Target: MucB/RseB C-terminal domain-containing protein, from the Pseudomonas syringae group.

Target sequence: MAWHSDWLPPGFEVSSSSVRKDPATQSSVTRLMYGDGLAQFSVFVEVVKGASSSDIRTQLGPTVAVSRRLTTPQGDMMVTVVGEGPMGTAERIALSMRNDETPVKK

Starting nanobody binder, numbered sequentially along the chain: DVQLVESGGGLVQPGGSLRLSCAASESFFRSPMVAWYRQGPGEQRELVAVILSIGFEYYADSVKGRFTISRDNAKNMVYLLMSNLRPEDTAVYYCNRIDSGPWGQGTQVTVSS

The two are predicted to dock like this:
Amino acid sequence: MAWHSDWLPPGFEVSSSSVRKDPATQSSVTRLMYGDGLAQFSVFVEVVKGASSSDIRTQLGPTVAVSRRLTTPQGDMMVTVVGEGPMGTAERIALSMRNDETPVKK
Amino acid sequence: DVQLVESGGGLVQPGGSLRLSCAASESFFRSPMVAWYRQGPGEQRELVAVILSIGFEYYADSVKGRFTISRDNAKNMVYLLMSNLRPEDTAVYYCNRIDSGPWGQGTQVTVSS
């Protein structure tokens, strides 16, 4: 049970994985950090809050930011990838995020 | 209707510190991610730092170890504490959601001896 990316560029590994629970909503937010010692991307996975958000794909100086909505058995999640590196890498990481937890939905 | 007020900018010497503040409407502040950006003269706006509603943070490499983003959810405020300022930190600083308009007026930070 954990969020992970099914694809990473050569040499990339997870360097950090953290989960914090929002006490107000009881929902979890996951942060993963992937890197190869030179480039690094942070990935945030959280429950979609409020009105529907659009996918994001933008260059913010040296930093790229990509977000995607993902549908899971537990509901809609928002995945955001932020880092100094190629846009295509951030996009592919976002597209490759998986959660292997499969609880029965009530 | 989104209302953003950035404040706390000013003139400071290299090595100095400033704390920027972002006051936003309650509806804006419900966004899961709030960020500080900056834009120097003739430059594109760039990301400085991000904070999630539950406190996870991200920093651009150029400011890591020098800047700290924080938020006070009770007051609908986000802050950027800037330390060890350098001339290249001179810019108008903005707070906003990631890749979202509209933008506020920003607050000018000038680092000059």
């Amino acid at each position: 049970m954990a969020w992970h990316s099914d694809w990473l560029p050569p040499g990339f590994e997870v360097s950090s994985s953290s989960v914090r629970k929002d006490p107000a909503t009881q929902s979890s937010v996951t942060r993963l950090m992937y890197g190869d010692g030179l480039a690094q991307f942070s990935v945030f996975v959280e429950v979609v809050k409020g009105a529907s958000s659009s996918d994001i794909r933008t260059q913010l100086g040296p930093t790229v930011a990509v977000s995607r909505r993902l549908t899971t058995p537990q509901g809609d999640m928002m995945v955001t990838v932020v880092g100094e590196g190629p846009m295509g890498t951030a996009e592919r990481i976002a597209l490759s995020m998986r959660n292997d937890e499969t609880p029965v939905k009530k | 209707d989104v209302q953003l007020v950035e404040s706390g900018g000013g003139l400071v010497q290299p090595g100095g510190s400033l704390r920027l503040s972002c006051a936003a409407s309650e509806s804006f502040f419900r966004s899961p991610m709030v960020a500080w950006y900056r834009q120097g003269p003739g430059e594109q706006r760039e990301l400085v730092a991000v904070i999630l509603s539950i406190g996870f943070e991200y920093y651009a490499d150029s400011v890591k170890g020098r800047f700290t983003i924080s938020r006070d959810n009770a007051k609908n405020m986000v802050y950027l504490l800037m330390s060890n300022l350098r001339p290249e930190d001179t810019a108008v600083y903005y707070c906003n959601r990631i890749d979202s308009g509209p933008w506020g007026q920003g607050t000018q930070v000038t680092v000059s001896s």

All structures here, and every gain, loss or tie, are computed rather than measured.

## Design 1: positions 29 and 32

With F29->S and P32->N in CDR1, predicted affinity is higher than for the starting binder. Position 29 has no stable target contact either way. P32 only rests against target E46, whereas N32 also hydrogen-bonds to it. An amide suits that carboxylate and may explain the gain, though neither mutation is tested alone. This design becomes the reference.

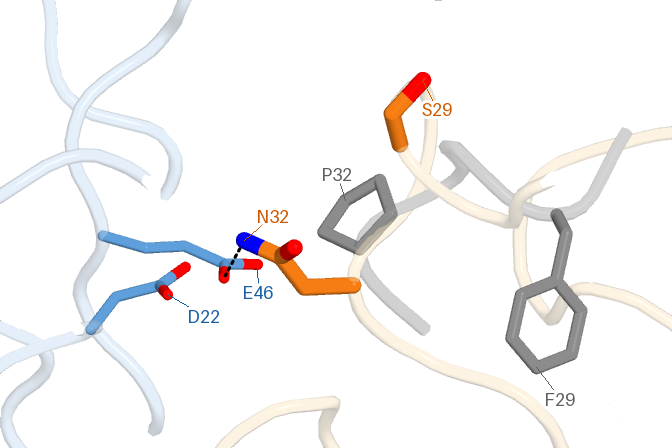
P32->N and F29->S with target D22 and E46; old side chains are gray, new ones orange and target residues blue. Dashes in these pictures mark polar contacts in a single prediction; the text follows the consensus of the predictions, so the two can differ.

## Design 2: positions 52, 56 and 57

L52->F, F56->Y and E57->T in CDR2 give lower predicted affinity. F52 adds target T80 to the leucine's contact with target F44, and position 57 stays peripheral. F56 lies across target S18, V19, R20, V29, R31 and F44. Tyrosine trades packing on the first two for hydrogen bonds to target S18 and the R20 backbone, which may not repay the cost of taking its hydroxyl out of water. The reference stands.

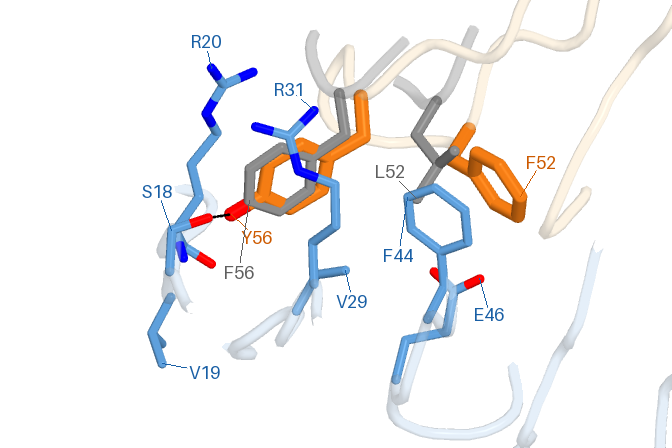
F56->Y and L52->F with target S18, R20, F44 and nearby residues.

## Design 3: positions 57, 98 and 99

Predicted affinity is lower with E57->N in CDR2 and I98->D and D99->V in CDR3, so none is kept. Position 57 remains marginal, and V99 makes firmer contact with target I56. D98 loses isoleucine's light touch on target I56 and V82, a nonpolar surface that probably suits a charge poorly. Binder M33 also leaves target F44.

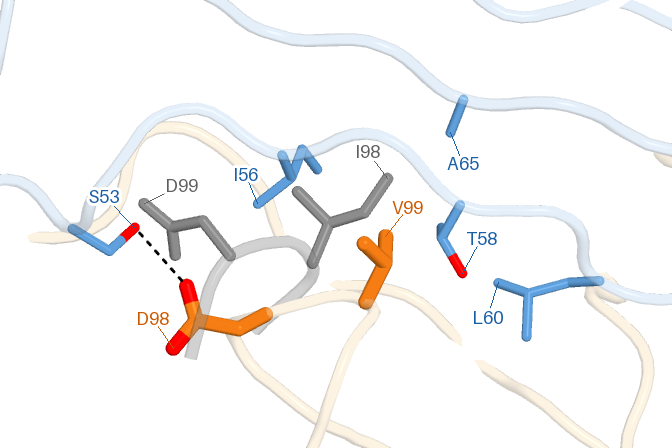
D99->V and I98->D near target I56, L60 and A65, with the old binder laid onto the new pose.

## Design 4: positions 56 and 58

F56->Y with Y58->W in CDR2 yields lower predicted affinity than the reference. Y56 again bonds to target S18 while losing packing there and on V19. W58 keeps target T63 and V82 but not G83. Hydrogen bonds from binder N32 to target E46 and between the backbones of binder L47 and target L60 also disappear, so the cost may be spread across the interface.

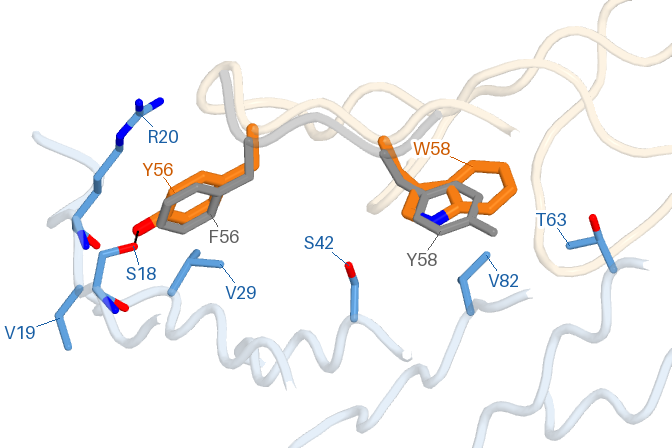
F56->Y and Y58->W with target S18, R20, T63 and V82.

## Design 5: positions 56 and 58

For F56->L and Y58->L, predicted affinity is much lower. The pose shifts: L56 touches only target F44 and V82, and L58 only V82. Framework Y37 of the binder also loses target L60. Leucine is hydrophobic, but it seems unable to replace the broad, flat rings that lie across these strands. The reference is unchanged.

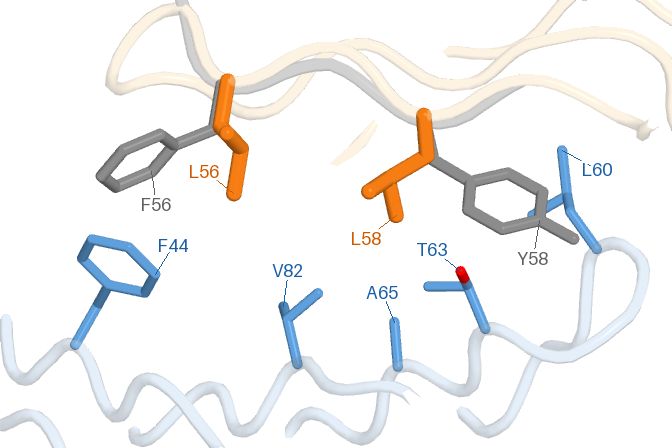
F56->L and Y58->L near target F44, T63 and V82, with the old binder laid onto the new pose.

## Design 6: positions 32 and 56

N32->Y and F56->H leave predicted affinity far lower, and both are dropped. The binder cannot be placed reliably, so there are no new contacts to read. The mutations replace the amide that bonds to target E46 and put a smaller, more polar ring at 56; either could be responsible.

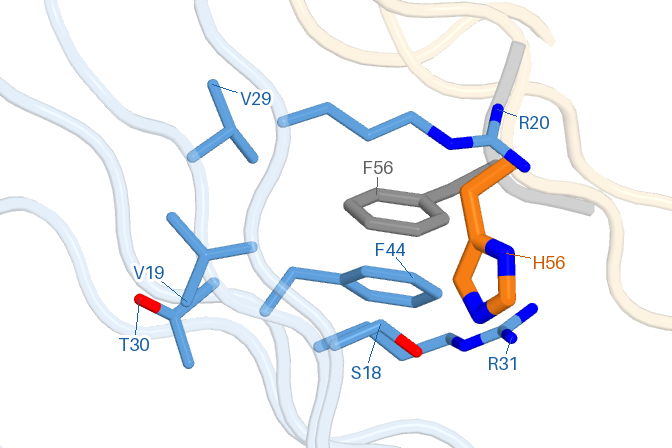
F56->H near target R20, V29, R31 and F44, with the variant laid onto the earlier pose.

## Design 7: positions 33 and 98

The pair M33->G in CDR1 and I98->F in CDR3 has lower predicted affinity and is set aside. F98 settles against target I56, but glycine gives up methionine's packing on target F44 and T80. The adjacent binder N32 loses target E46 too, perhaps because glycine loosens the loop.

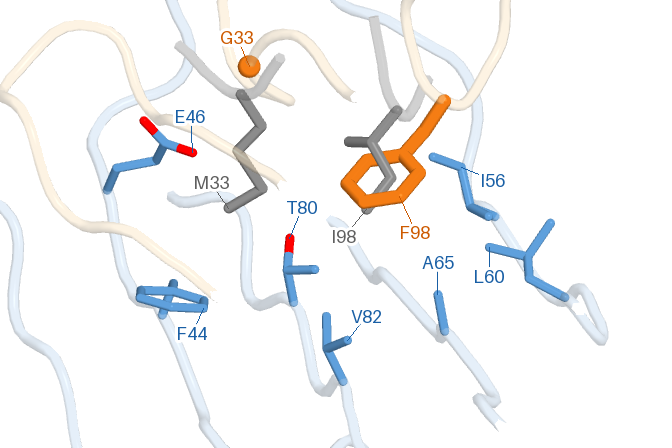
I98->F and M33->G with target F44, E46, I56 and T80.

## Design 8: positions 33 and 56

Combining M33->L and F56->Y also gives lower predicted affinity than the reference. L33 reaches target T80 but not F44. Y56 hydrogen-bonds to the target S18 side chain and the backbone of S18, V19 and R20, again at the expense of packing. Additional hydrogen bonds need not mean a better interface.

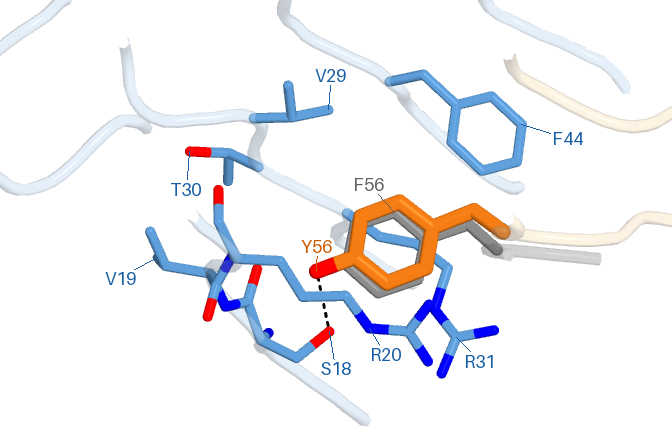
F56->Y with target S18, V19, R20 and their neighbours.

## Design 9: positions 56, 58 and 99

With F56->Y, Y58->F and D99->G, predicted affinity comes out lower. The binder adopts another pose, with Y56 on target F44 and V82, F58 on target L60, T63 and A65, and G99 just grazing target I56. Leaving the patch around target R20 may be the cost. The design 1 reference remains.

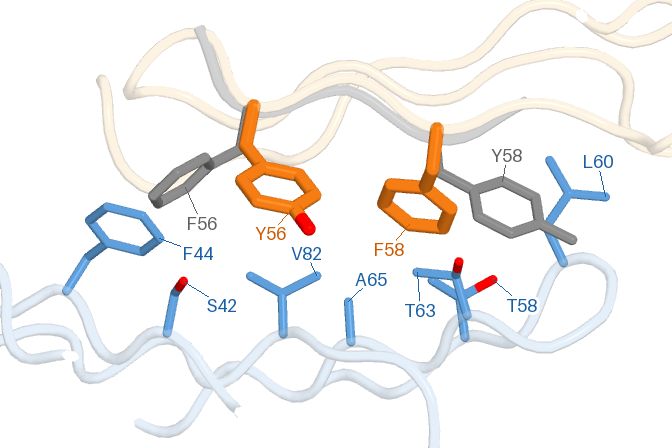
F56->Y and Y58->F near target F44, L60, T63 and V82, with the old binder laid onto the new pose.

## Design 10: positions 28, 31 and 54

F28->I and S31->Y in CDR1, with I54->A in CDR2, give much higher predicted affinity. Position 28 stays off the target, and Y31 only brushes target K49. A54 retains target D22 and V29 but has less contact with R20 than isoleucine.

The new hydrogen bonds form nearby: the binder S29 backbone to target K49, binder N32 to the target V47 backbone, and binder S53 to target D22. One backbone bond, from binder R45 to target G61, is lost. A smaller residue at 54 may let the loops seat more closely, but the three mutations cannot be separated. All carry into the new reference.

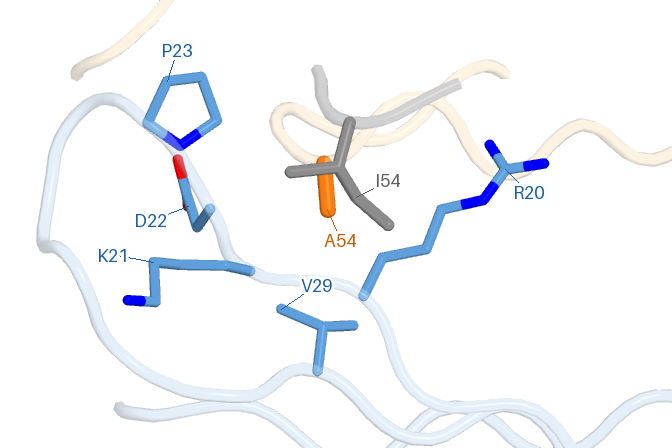
I54->A with target R20, D22 and V29.

## Design 11: positions 52, 98 and 99

Predicted affinity is essentially unchanged by L52->W, I98->L and D99->H. W52 stays on target F44 and adds a hydrogen bond to target E46, while L98 packs against target A65. H99 loses aspartate's bond to target S52, and binder M33 leaves target F44 and T80. Gains and losses appear to cancel, and the reference stays.

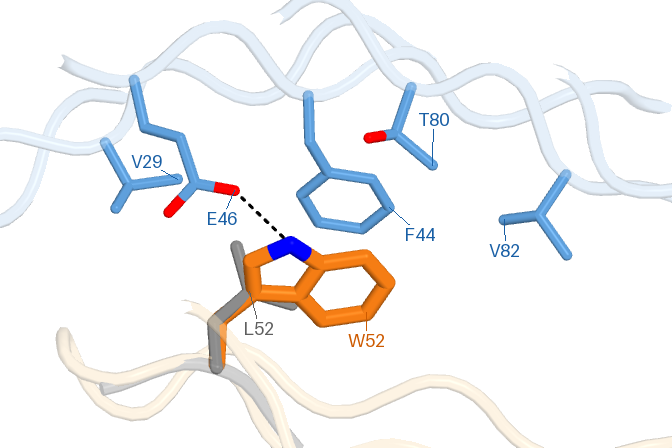
L52->W with target F44, E46 and T80.

## Design 12: positions 31 and 58

Y31->V and Y58->W leave predicted affinity about level and are not adopted. V31 skims target K49 as tyrosine does, and W58 holds target T63 and V82 without G83. Both sites seem tolerant, which points toward F56->Y as the liability in design 4, although the reference there is different.

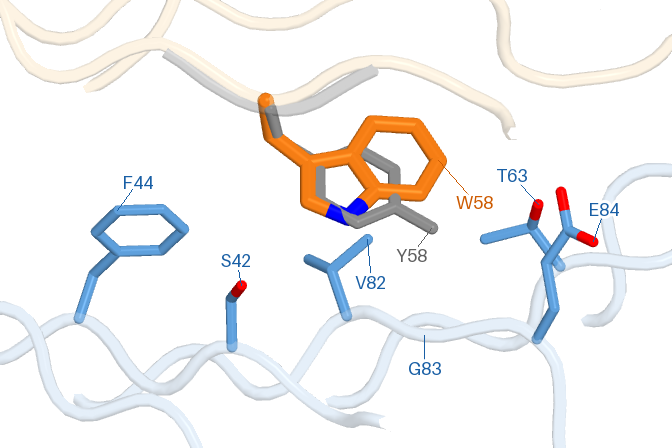
Y58->W with target T63, V82 and G83.

## Design 13: positions 56, 58 and 99

F56->D, Y58->W and D99->M result in much lower predicted affinity. W58 preserves the tyrosine's contacts, and M99 reaches target T58 and A65. D56 forms a salt bridge with target R20 but packs only on target F44. Despite the nearby arginines, this patch appears to favor a ring covering it over an opposite charge. The reference holds.

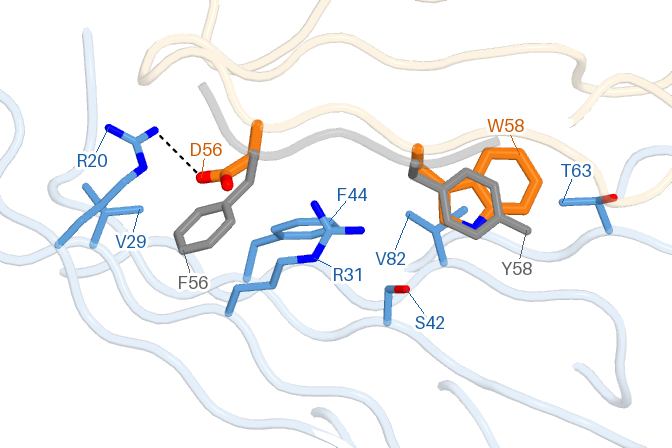
F56->D and Y58->W with target R20, R31, F44 and V82.

## Design 14: positions 29, 52 and 58

Lower predicted affinity follows S29->H, L52->S and Y58->I, and none is retained. H29 keeps the backbone bond to target K49 and adds target A24. The small, polar serine at 52 loses target F44, while I58 swaps target T63 and G83 for S42 and F44. Reduced nonpolar bulk at 52 and 58 is a plausible cause.

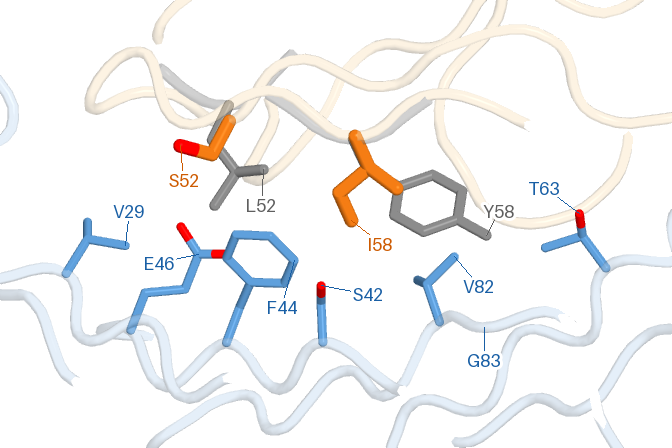
Y58->I and L52->S with target S42, F44, T63 and V82.

## Design 15: positions 52 and 56

With L52->R and F56->L, predicted affinity is far lower than the reference. R52 keeps target F44 and gains a salt bridge to target E46 and a hydrogen bond to T80. However, binder N32 loses its own bond to target E46, suggesting competition, and binder M33 leaves target F44 and T80. L56 falls short of target S18 and V19.

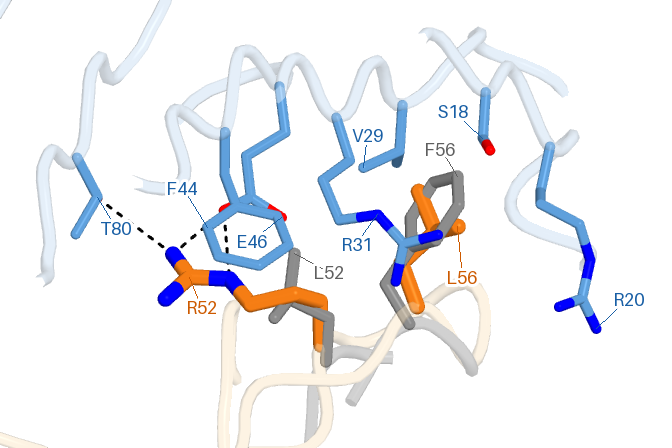
F56->L and L52->R with target S18, R20, F44, E46 and T80.

## Design 16: positions 32, 56 and 97

N32->Q, F56->I and R97->F give sharply lower predicted affinity and are discarded. No dependable pose emerges, so contacts cannot explain the result. R97 in CDR3 has no lasting target contact in the reference, making the longer amide at 32 and the missing ring at 56 the likelier suspects.

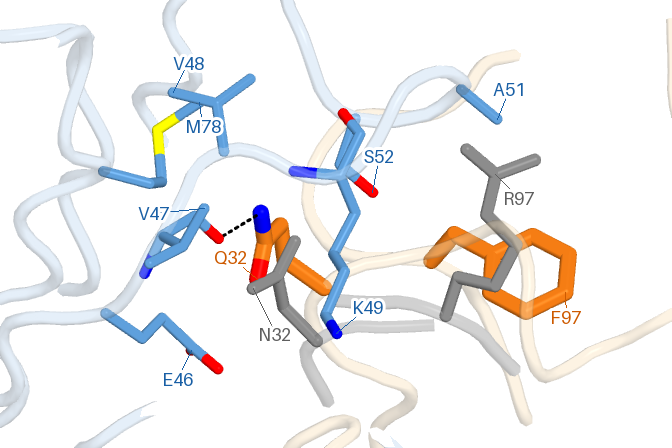
N32->Q and R97->F near target E46, V47 and K49.

## Design 17: positions 52, 57 and 99

For L52->F, E57->T and D99->L, predicted affinity is higher. F52 covers target F44 and T80, which binder M33 vacates, and T57 remains peripheral. L99 gives up the bond to target S52 and lightly touches target I56, T58, L60, A65, S67 and T80, a largely nonpolar surface that may suit leucine. Binder S53 gains a bond to target E46 in place of one to D22, and binder R45 regains its backbone bond to target G61.

L52->F and E57->T also appear in design 2, which again casts suspicion on F56->Y there. All three mutations are kept.

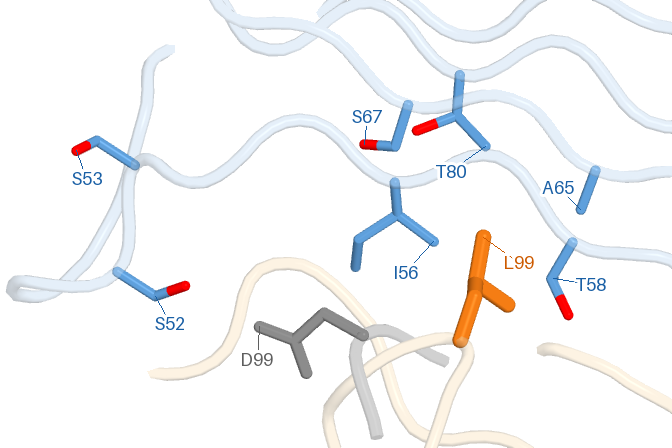
D99->L with target I56, T58, A65, S67 and T80.

## The final design and the target's preferences

Design 17 is the best overall, with a confidently modelled interface and much higher predicted affinity than the start. It carries F28->I, F29->S, S31->Y, P32->N, L52->F, I54->A, E57->T and D99->L.

Final sequence: DVQLVESGGGLVQPGGSLRLSCAASESISRYNMVAWYRQGPGEQRELVAVIFSAGFTYYADSVKGRFTISRDNAKNMVYLLMSNLRPEDTAVYYCNRILSGPWGQGTQVTVSS

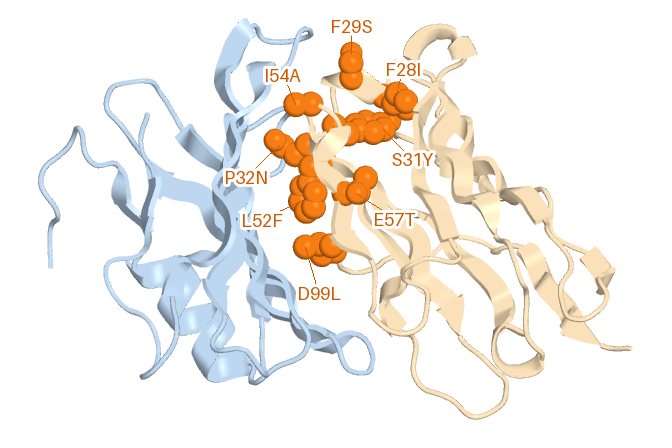
The final complex, with the target pale blue, the binder pale orange and side chains that differ from the start as orange spheres.

The predictions favor a nonpolar, aromatic CDR2 face on the target's strands. Phenylalanine at binder position 56 spans target S18, V19, R20, V29, R31 and F44. Every design replacing it has lower predicted affinity, though always alongside other mutations. Position 52 suits a large hydrophobic residue over target F44 and T80, and 58 suits tyrosine or tryptophan over target T63 and V82.

Beside this face, the predictions favor short side chains: asparagine at 32 for target E46 and the V47 and K49 backbone, serine at 53 for target E46 and K49, and alanine at 54, which with binder G55 offers backbone bonds to target R20. Binder Y37, R45 and L47 in the framework hold target L60, G61 and T63, and leucine is accommodated at 99.

The predictions argue against trading the ring at 56 for an aliphatic, polar or charged group, against small residues at 52 or aliphatic ones at 58, and against adding hydrogen bonds or salt bridges at the expense of packing.